# Fitting a minibinder to SdpR

This site on the transcriptional repressor SdpR poses a mixed chemical problem. Its helices display leucine, methionine and phenylalanine beside arginine and glutamate, so a partner meets both greasy surface and charges that are costly to strip of water. Here that partner is a helical minibinder of 93 residues.

Target: MNALFKALSHPVRRRIIAMLRAGPLASGDIAAGFDMSWPTITGHLNALKEAGLVSPEREGQTIRYRLEISAVEEAMAFLMDIAGTGETAQVLPVAQKEPRR

Starting binder: SKKEKEALKALEKAFKKILKTGSEEAFREFFKIAKKYGYSKSIQQGLLIVAFYALLGFKFDFEKALKKLTKEAKKKPELTFKEVKEIVLELAQ

Every structure and binding verdict here comes from computation rather than experiment. Each design adds swaps to the working design, the best so far, and is compared with it. Swapped residues belong to the binder, and the residues they touch belong to the target.

## The rim around target R14 and R21

Q: Binder L56 rests on target I17 and V72, and F58 on R21. Does L56I/F58Y bind less or more avidly?

A: About equally, by prediction, so neither swap is kept. The pose shifts, and I56 keeps I17 but loses V72. Y58 still meets R21, suggesting that either ring suits this arginine.

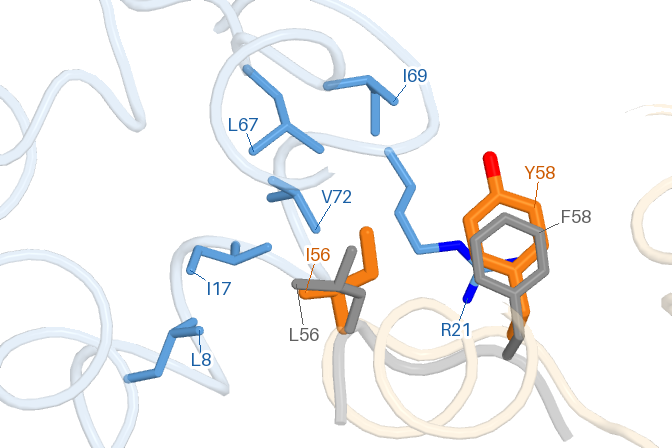
L56I/F58Y near target I17, R21 and V72, with old side chains gray, new ones orange and target residues blue. Here and below, any dashes link polar atoms that lie close in one sampled model; the text counts only contacts that most of the models share.

Q: F15 has no stable target contact, while F58 leans on R21. Does F15Y/F58Y improve affinity?

A: No, predicted affinity is steady. Y15 stays unengaged and Y58 only grazes R21 and I69, so the added hydroxyls seem to find little to do.

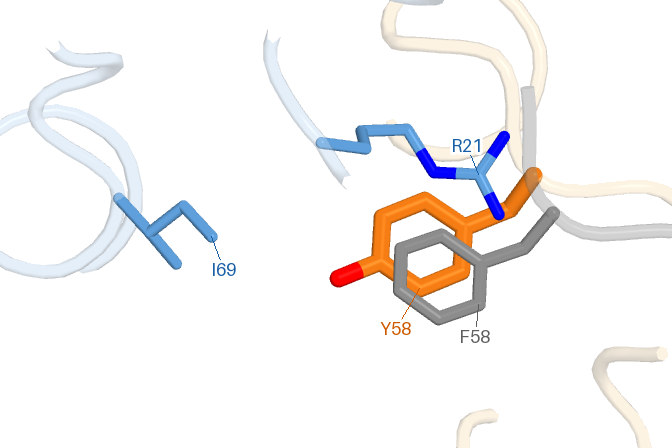
F58Y beside target R21 and I69.

Q: L19 makes a backbone hydrogen bond with R14, and Q45 lies against M80. If built, would L19Q/Q45M beat the working design?

A: Probably not; they are modelled as even. Q19 just brushes R14. M45 covers M80, perhaps compensating as binder I49 and F81 leave that methionine.

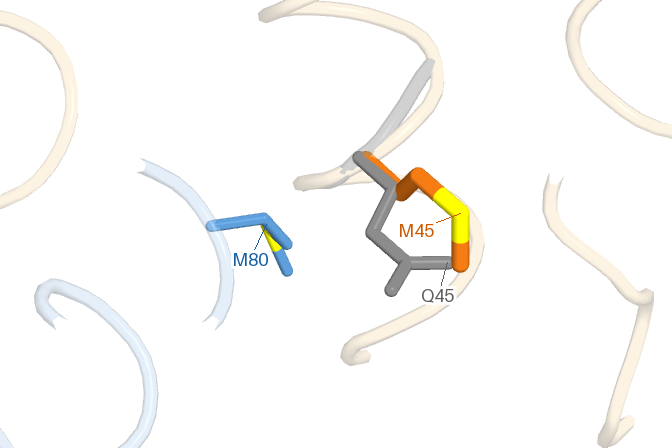
Q45M at target M80, with the old binder laid onto the new pose.

Q: K20 skims R14, and T21 skims S9 and R14. Could K20N/T21S cost some grip?

A: No, the predicted grip holds. N20 loses contact, S21 grazes S9, and binder K35 gains a salt bridge with target E87. These peripheral contacts may matter little.

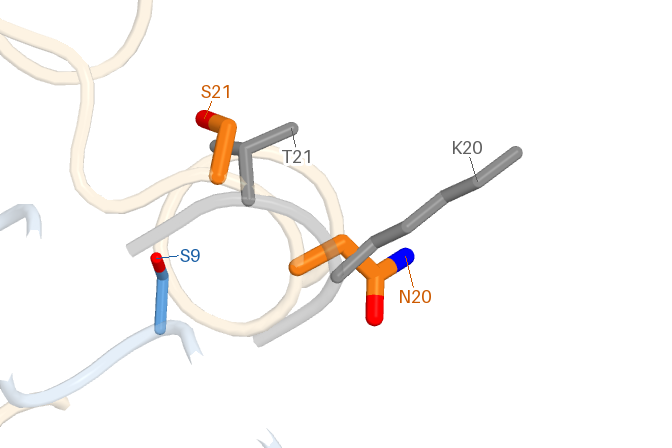
K20N/T21S near target S9, with the old binder laid onto the new pose.

Q: Loop residue G22 brushes F5, L8, S9 and R14, while F27 sits on F5 and L79. Is G22K/F27I a less or more avid binder?

A: Less avid, by prediction, with no reliable pose to inspect. Lysine may crowd the loop, or isoleucine may cover less than the ring.

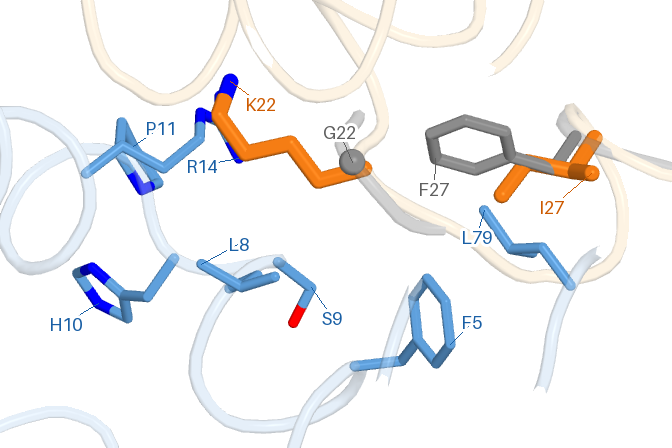
G22K/F27I laid onto the earlier pose, near target F5, R14 and L79.

Q: L19 meets R14, Q45 meets M80, and F58 meets R21. Does L19F/Q45F/F58M raise affinity?

A: No, predicted affinity drops. The binder's placement becomes uncertain, so contacts cannot identify the cause.

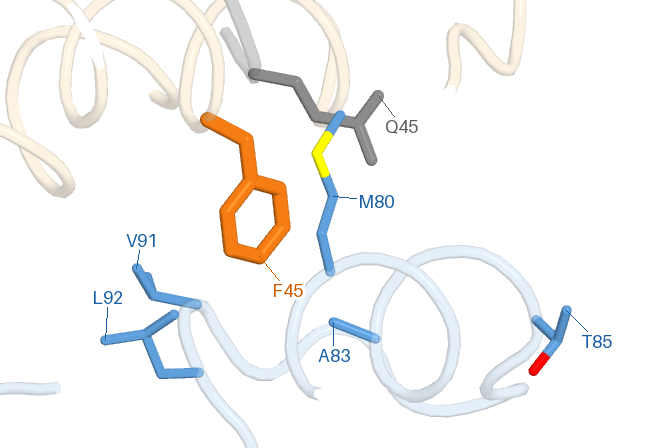
Q45F near target M80, A83 and T85.

Q: K41 lies against T85, L56 against I17 and V72, and F58 against R21. Would K41T/L56I/F58Y outdo the working design?

A: Probably not; they are predicted to tie. T41 disengages, I56 keeps I17, Y58 keeps R21, and binder L48 gains target L79. Gains and losses may cancel.

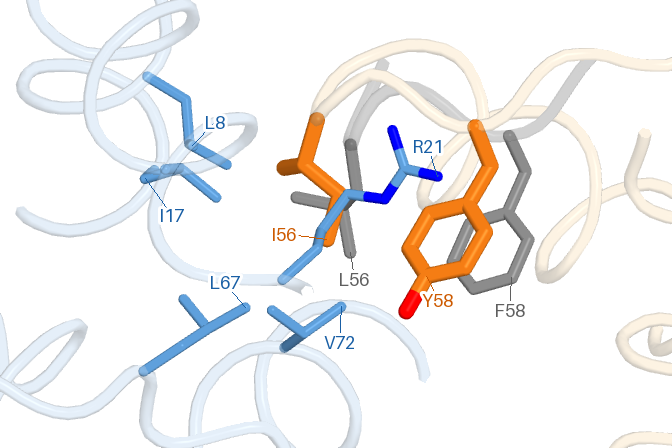
L56I/F58Y near target L8, I17 and R21.

Q: L56 covers I17 and V72, and F58 covers R21. Could L56K/F58D loosen the grip?

A: Yes, the modelled grip loosens, and no trustworthy pose emerges. Aspartate could in principle pair with R21, but charging both positions probably sacrifices nonpolar packing. The starting binder remains the working design.

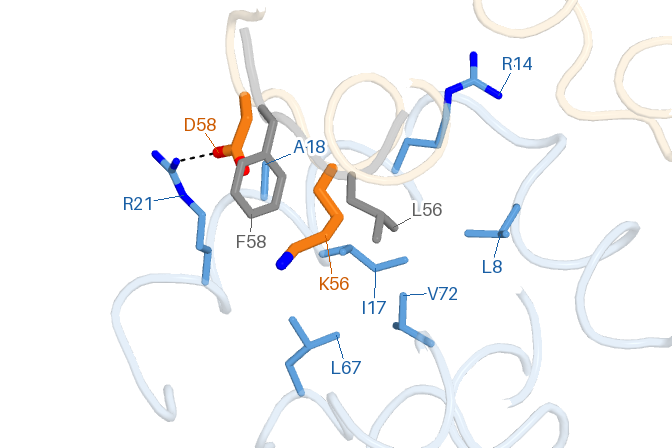
L56K/F58D near target I17, R21 and V72.

## Binder helices 2 and 3 over the nonpolar face

Q: F31 touches A83, and L56 touches I17 and V72. Does F31H/L56I bind less or more avidly?

A: More avidly, by prediction, and it becomes the working design. H31 reaches both I82 and A83, while I56 keeps I17. Binder E24 gains a hydrogen bond to target N2's backbone, and binder L48 gains A83. Earlier ties involving L56I hint that histidine helps, though neither swap is tested alone.

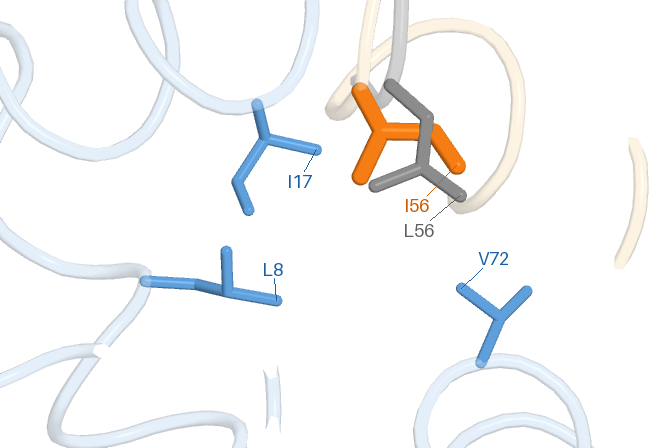
L56I among target L8, I17 and V72.

Q: E24 bonds to N2 and rests on F78, while F52 nestles among F5, V72, A75, M76 and L79. Does E24R/F52N improve affinity?

A: No, predicted affinity falls sharply, leaving no dependable pose. Small, polar asparagine probably suits that greasy pocket poorly, although the charge reversal may also hurt.

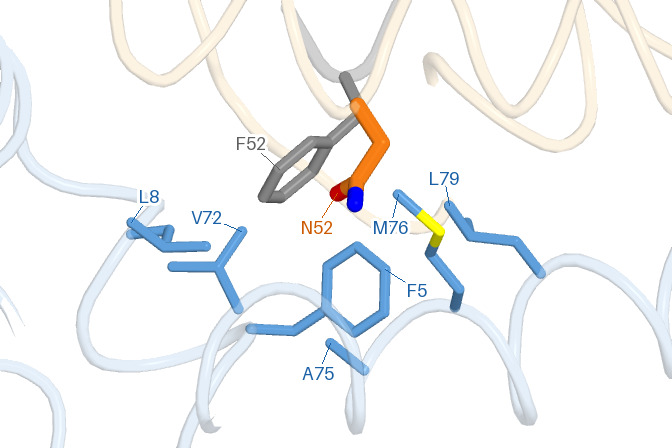
F52N among target F5, V72, M76 and L79.

Q: H31 touches I82 and A83, F52 fills its pocket, and L55 lies along R14. Would H31I/F52V/L55Q beat the working design?

A: Probably not; it is predicted to fall far short. I31 keeps only A83, V52 keeps only M76, and Q55 grazes L8 and R14. Binder E24 also loses N2 and F78. Valine's short reach suggests that the pocket needs bulk as well as greasiness.

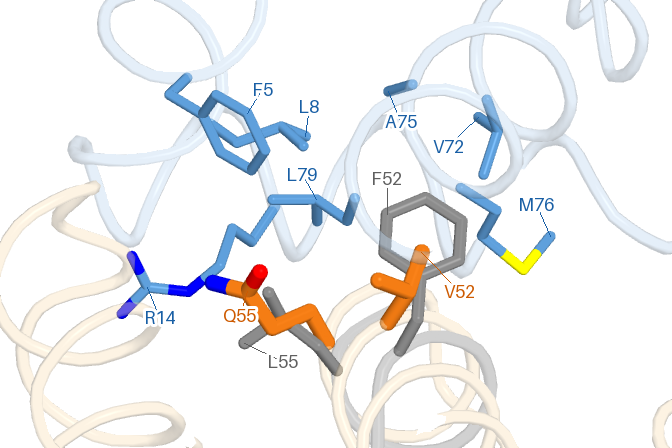
F52V/L55Q near target L8, R14 and M76.

Q: Y53 presses on M76, and F58 on R21. Could Y53M/F58Y cost some grip?

A: No, the predicted grip tightens greatly, and both swaps carry forward. M53 merely brushes M76, while Y58 stays on R21. Binder Q45 gains A83 and a hydrogen bond to M80's backbone, binder E24 trades N2 for F5, and binder L48 leaves M80 and A83. Since earlier F58Y designs tie, removing the ring at 53 may let the interface resettle, but the credit belongs to the pair.

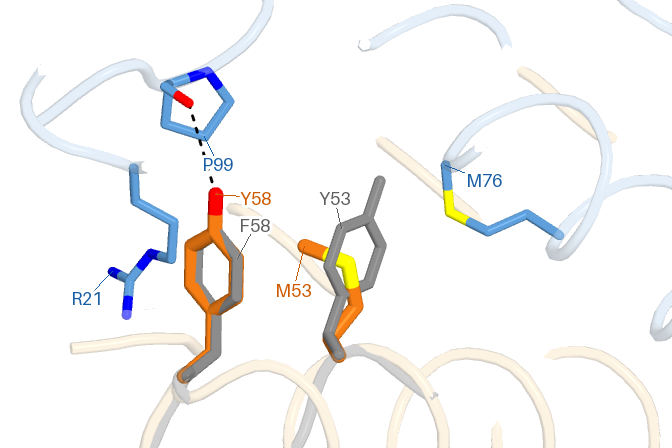
Y53M/F58Y near target M76 and R21, with the old binder laid onto the new pose.

## The flanks of the interface

Q: K17 has no lasting contact, L19 makes its backbone bond with R14, and Q44 skims A83. Is K17N/L19Q/Q44R less or more avid?

A: More avid, by prediction, making it the working design. N17 stays unengaged, Q19 keeps the bond, and R44 hydrogen-bonds to A83's backbone, while binder L48 loses I82. Arginine's long reach to a carbonyl is a plausible, unisolated cause.

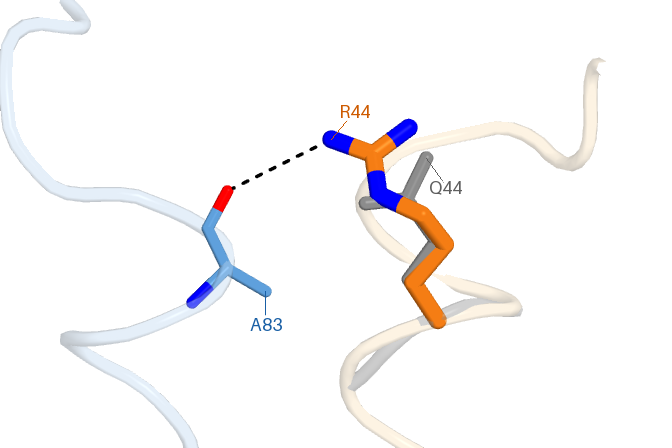
Q44R beside target A83.

Q: E24 rests on F5 and F78, R44 bonds to A83, and K85 forms a salt bridge with E73 while touching M76. Does E24Q/R44M/K85G raise affinity?

A: No, computed affinity drops steeply. Q24 keeps its contacts, but M44 only grazes A83 and G85 disengages. Losing the hydrogen bond and salt bridge is the likely cost, and glycine may also weaken helix 5.

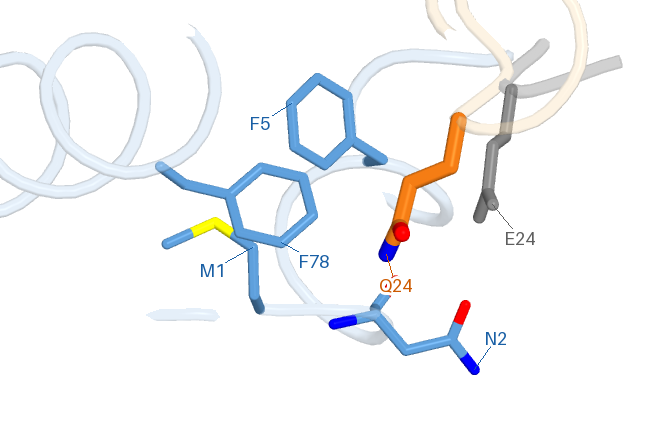
E24Q near target F5 and F78.

Q: L55 lies against L8 and R14, Y58 against R21, and E78 has no stable partner. Would L55Q/Y58F/E78V outdo the working design?

A: Probably not; it is modelled as far weaker. Q55 keeps R14 but loses L8, F58 keeps R21, V78 stays unengaged, and binder L48 regains I82. Reduced nonpolar cover at 55 may contribute, but these modest changes hardly explain so large a drop.

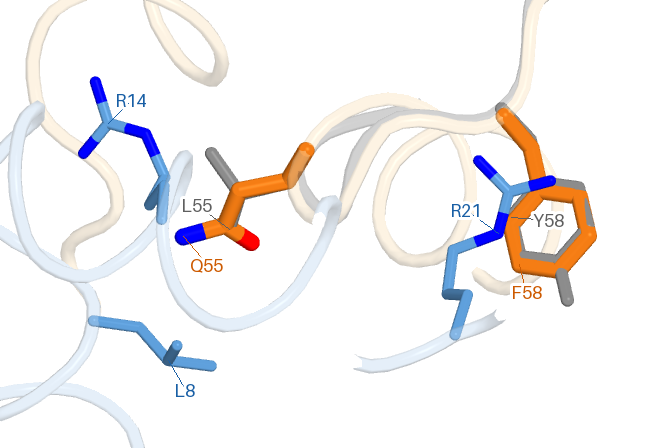
L55Q/Y58F near target L8, R14 and R21.

Q: K41 touches G84, I49 sits on M76 and M80, and T80 brushes M80. Could K41R/I49W/T80Y loosen the grip?

A: Yes, the predicted grip loosens greatly. R41 adds A83 and a hydrogen bond to T88, W49 keeps both methionines, and Y80 disengages. The pose shifts, with binder F81 losing M76 and A77 and binder V84 losing M80. Bulky tryptophan may pry helix 5 away.

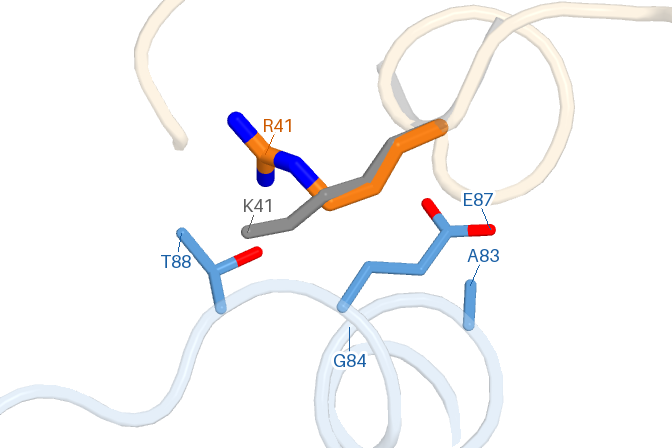
K41R near target A83, G84 and T88.

Q: R28 leans on I82, and I56 on L8 and I17. Would R28L/I56M bind less or more avidly?

A: Less avidly, by prediction. L28 keeps I82, and M56 keeps its partners while adding L67, so the contacts do not explain the loss.

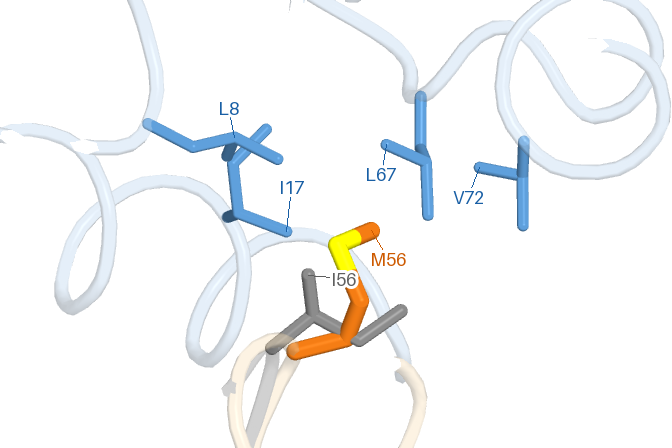
I56M among target L8, I17 and L67.

Q: G22 skims F5, L8, S9 and R14, and R28 touches I82. Does G22M/R28Q improve affinity?

A: No, predicted affinity drops. M22 settles on L8, S9 and R14, and Q28 keeps I82. Binder L48 gains I82, but binder L55 loses R14. Methionine may crowd out L55, or R28's charge may matter.

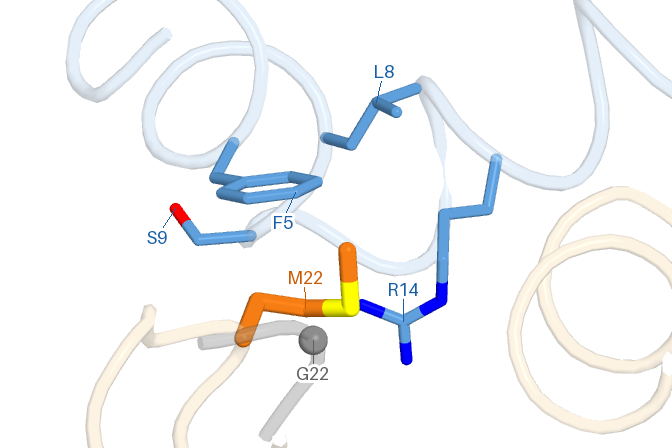
G22M near target L8, S9 and R14.

## What SdpR wants from a binder

The best design combines F31H/L56I, Y53M/F58Y and K17N/L19Q/Q44R. It is predicted to bind far better than the start, with a confidently modelled interface.

Final binder: SKKEKEALKALEKAFKNIQKTGSEEAFREFHKIAKKYGYSKSIRQGLLIVAFMALIGYKFDFEKALKKLTKEAKKKPELTFKEVKEIVLELAQ

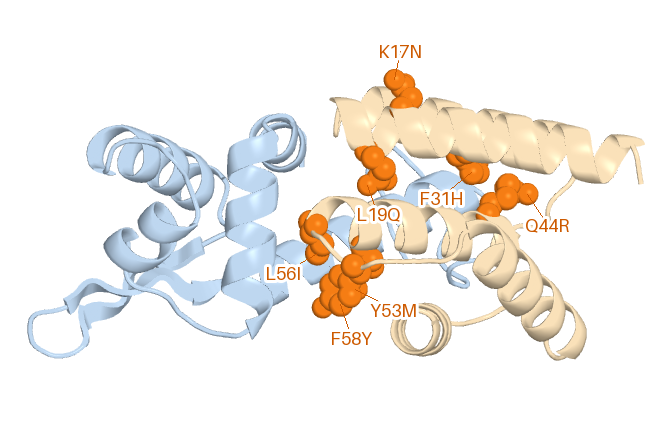
The final complex, with the target pale blue, the binder pale orange and side chains changed from the start as orange spheres.

The predictions favor a nonpolar core, with binder F52 reaching target F5, L8, V72, A75, M76 and L79. Binder F27, L48, I49, L55 and I56 surround it, while F81 and V84 help cover target M80.

At the edges, they favor long polar side chains: binder R44 and Q45 bond to the target backbone, and K85 pairs with target E73. Binder H31 and R28 meet target I82, and an aromatic ring at binder position 58 lies against target R21. Methionine at 53 is favored together with tyrosine at 58.

Because the swaps come in groups, the warnings are inferences. The predictions favor keeping glycine at binder position 22 and arginine at 28. They argue against shrinking 52, enlarging 49, making 55 polar, charging 56 and 58, or stripping the polar contacts at 44 and 85.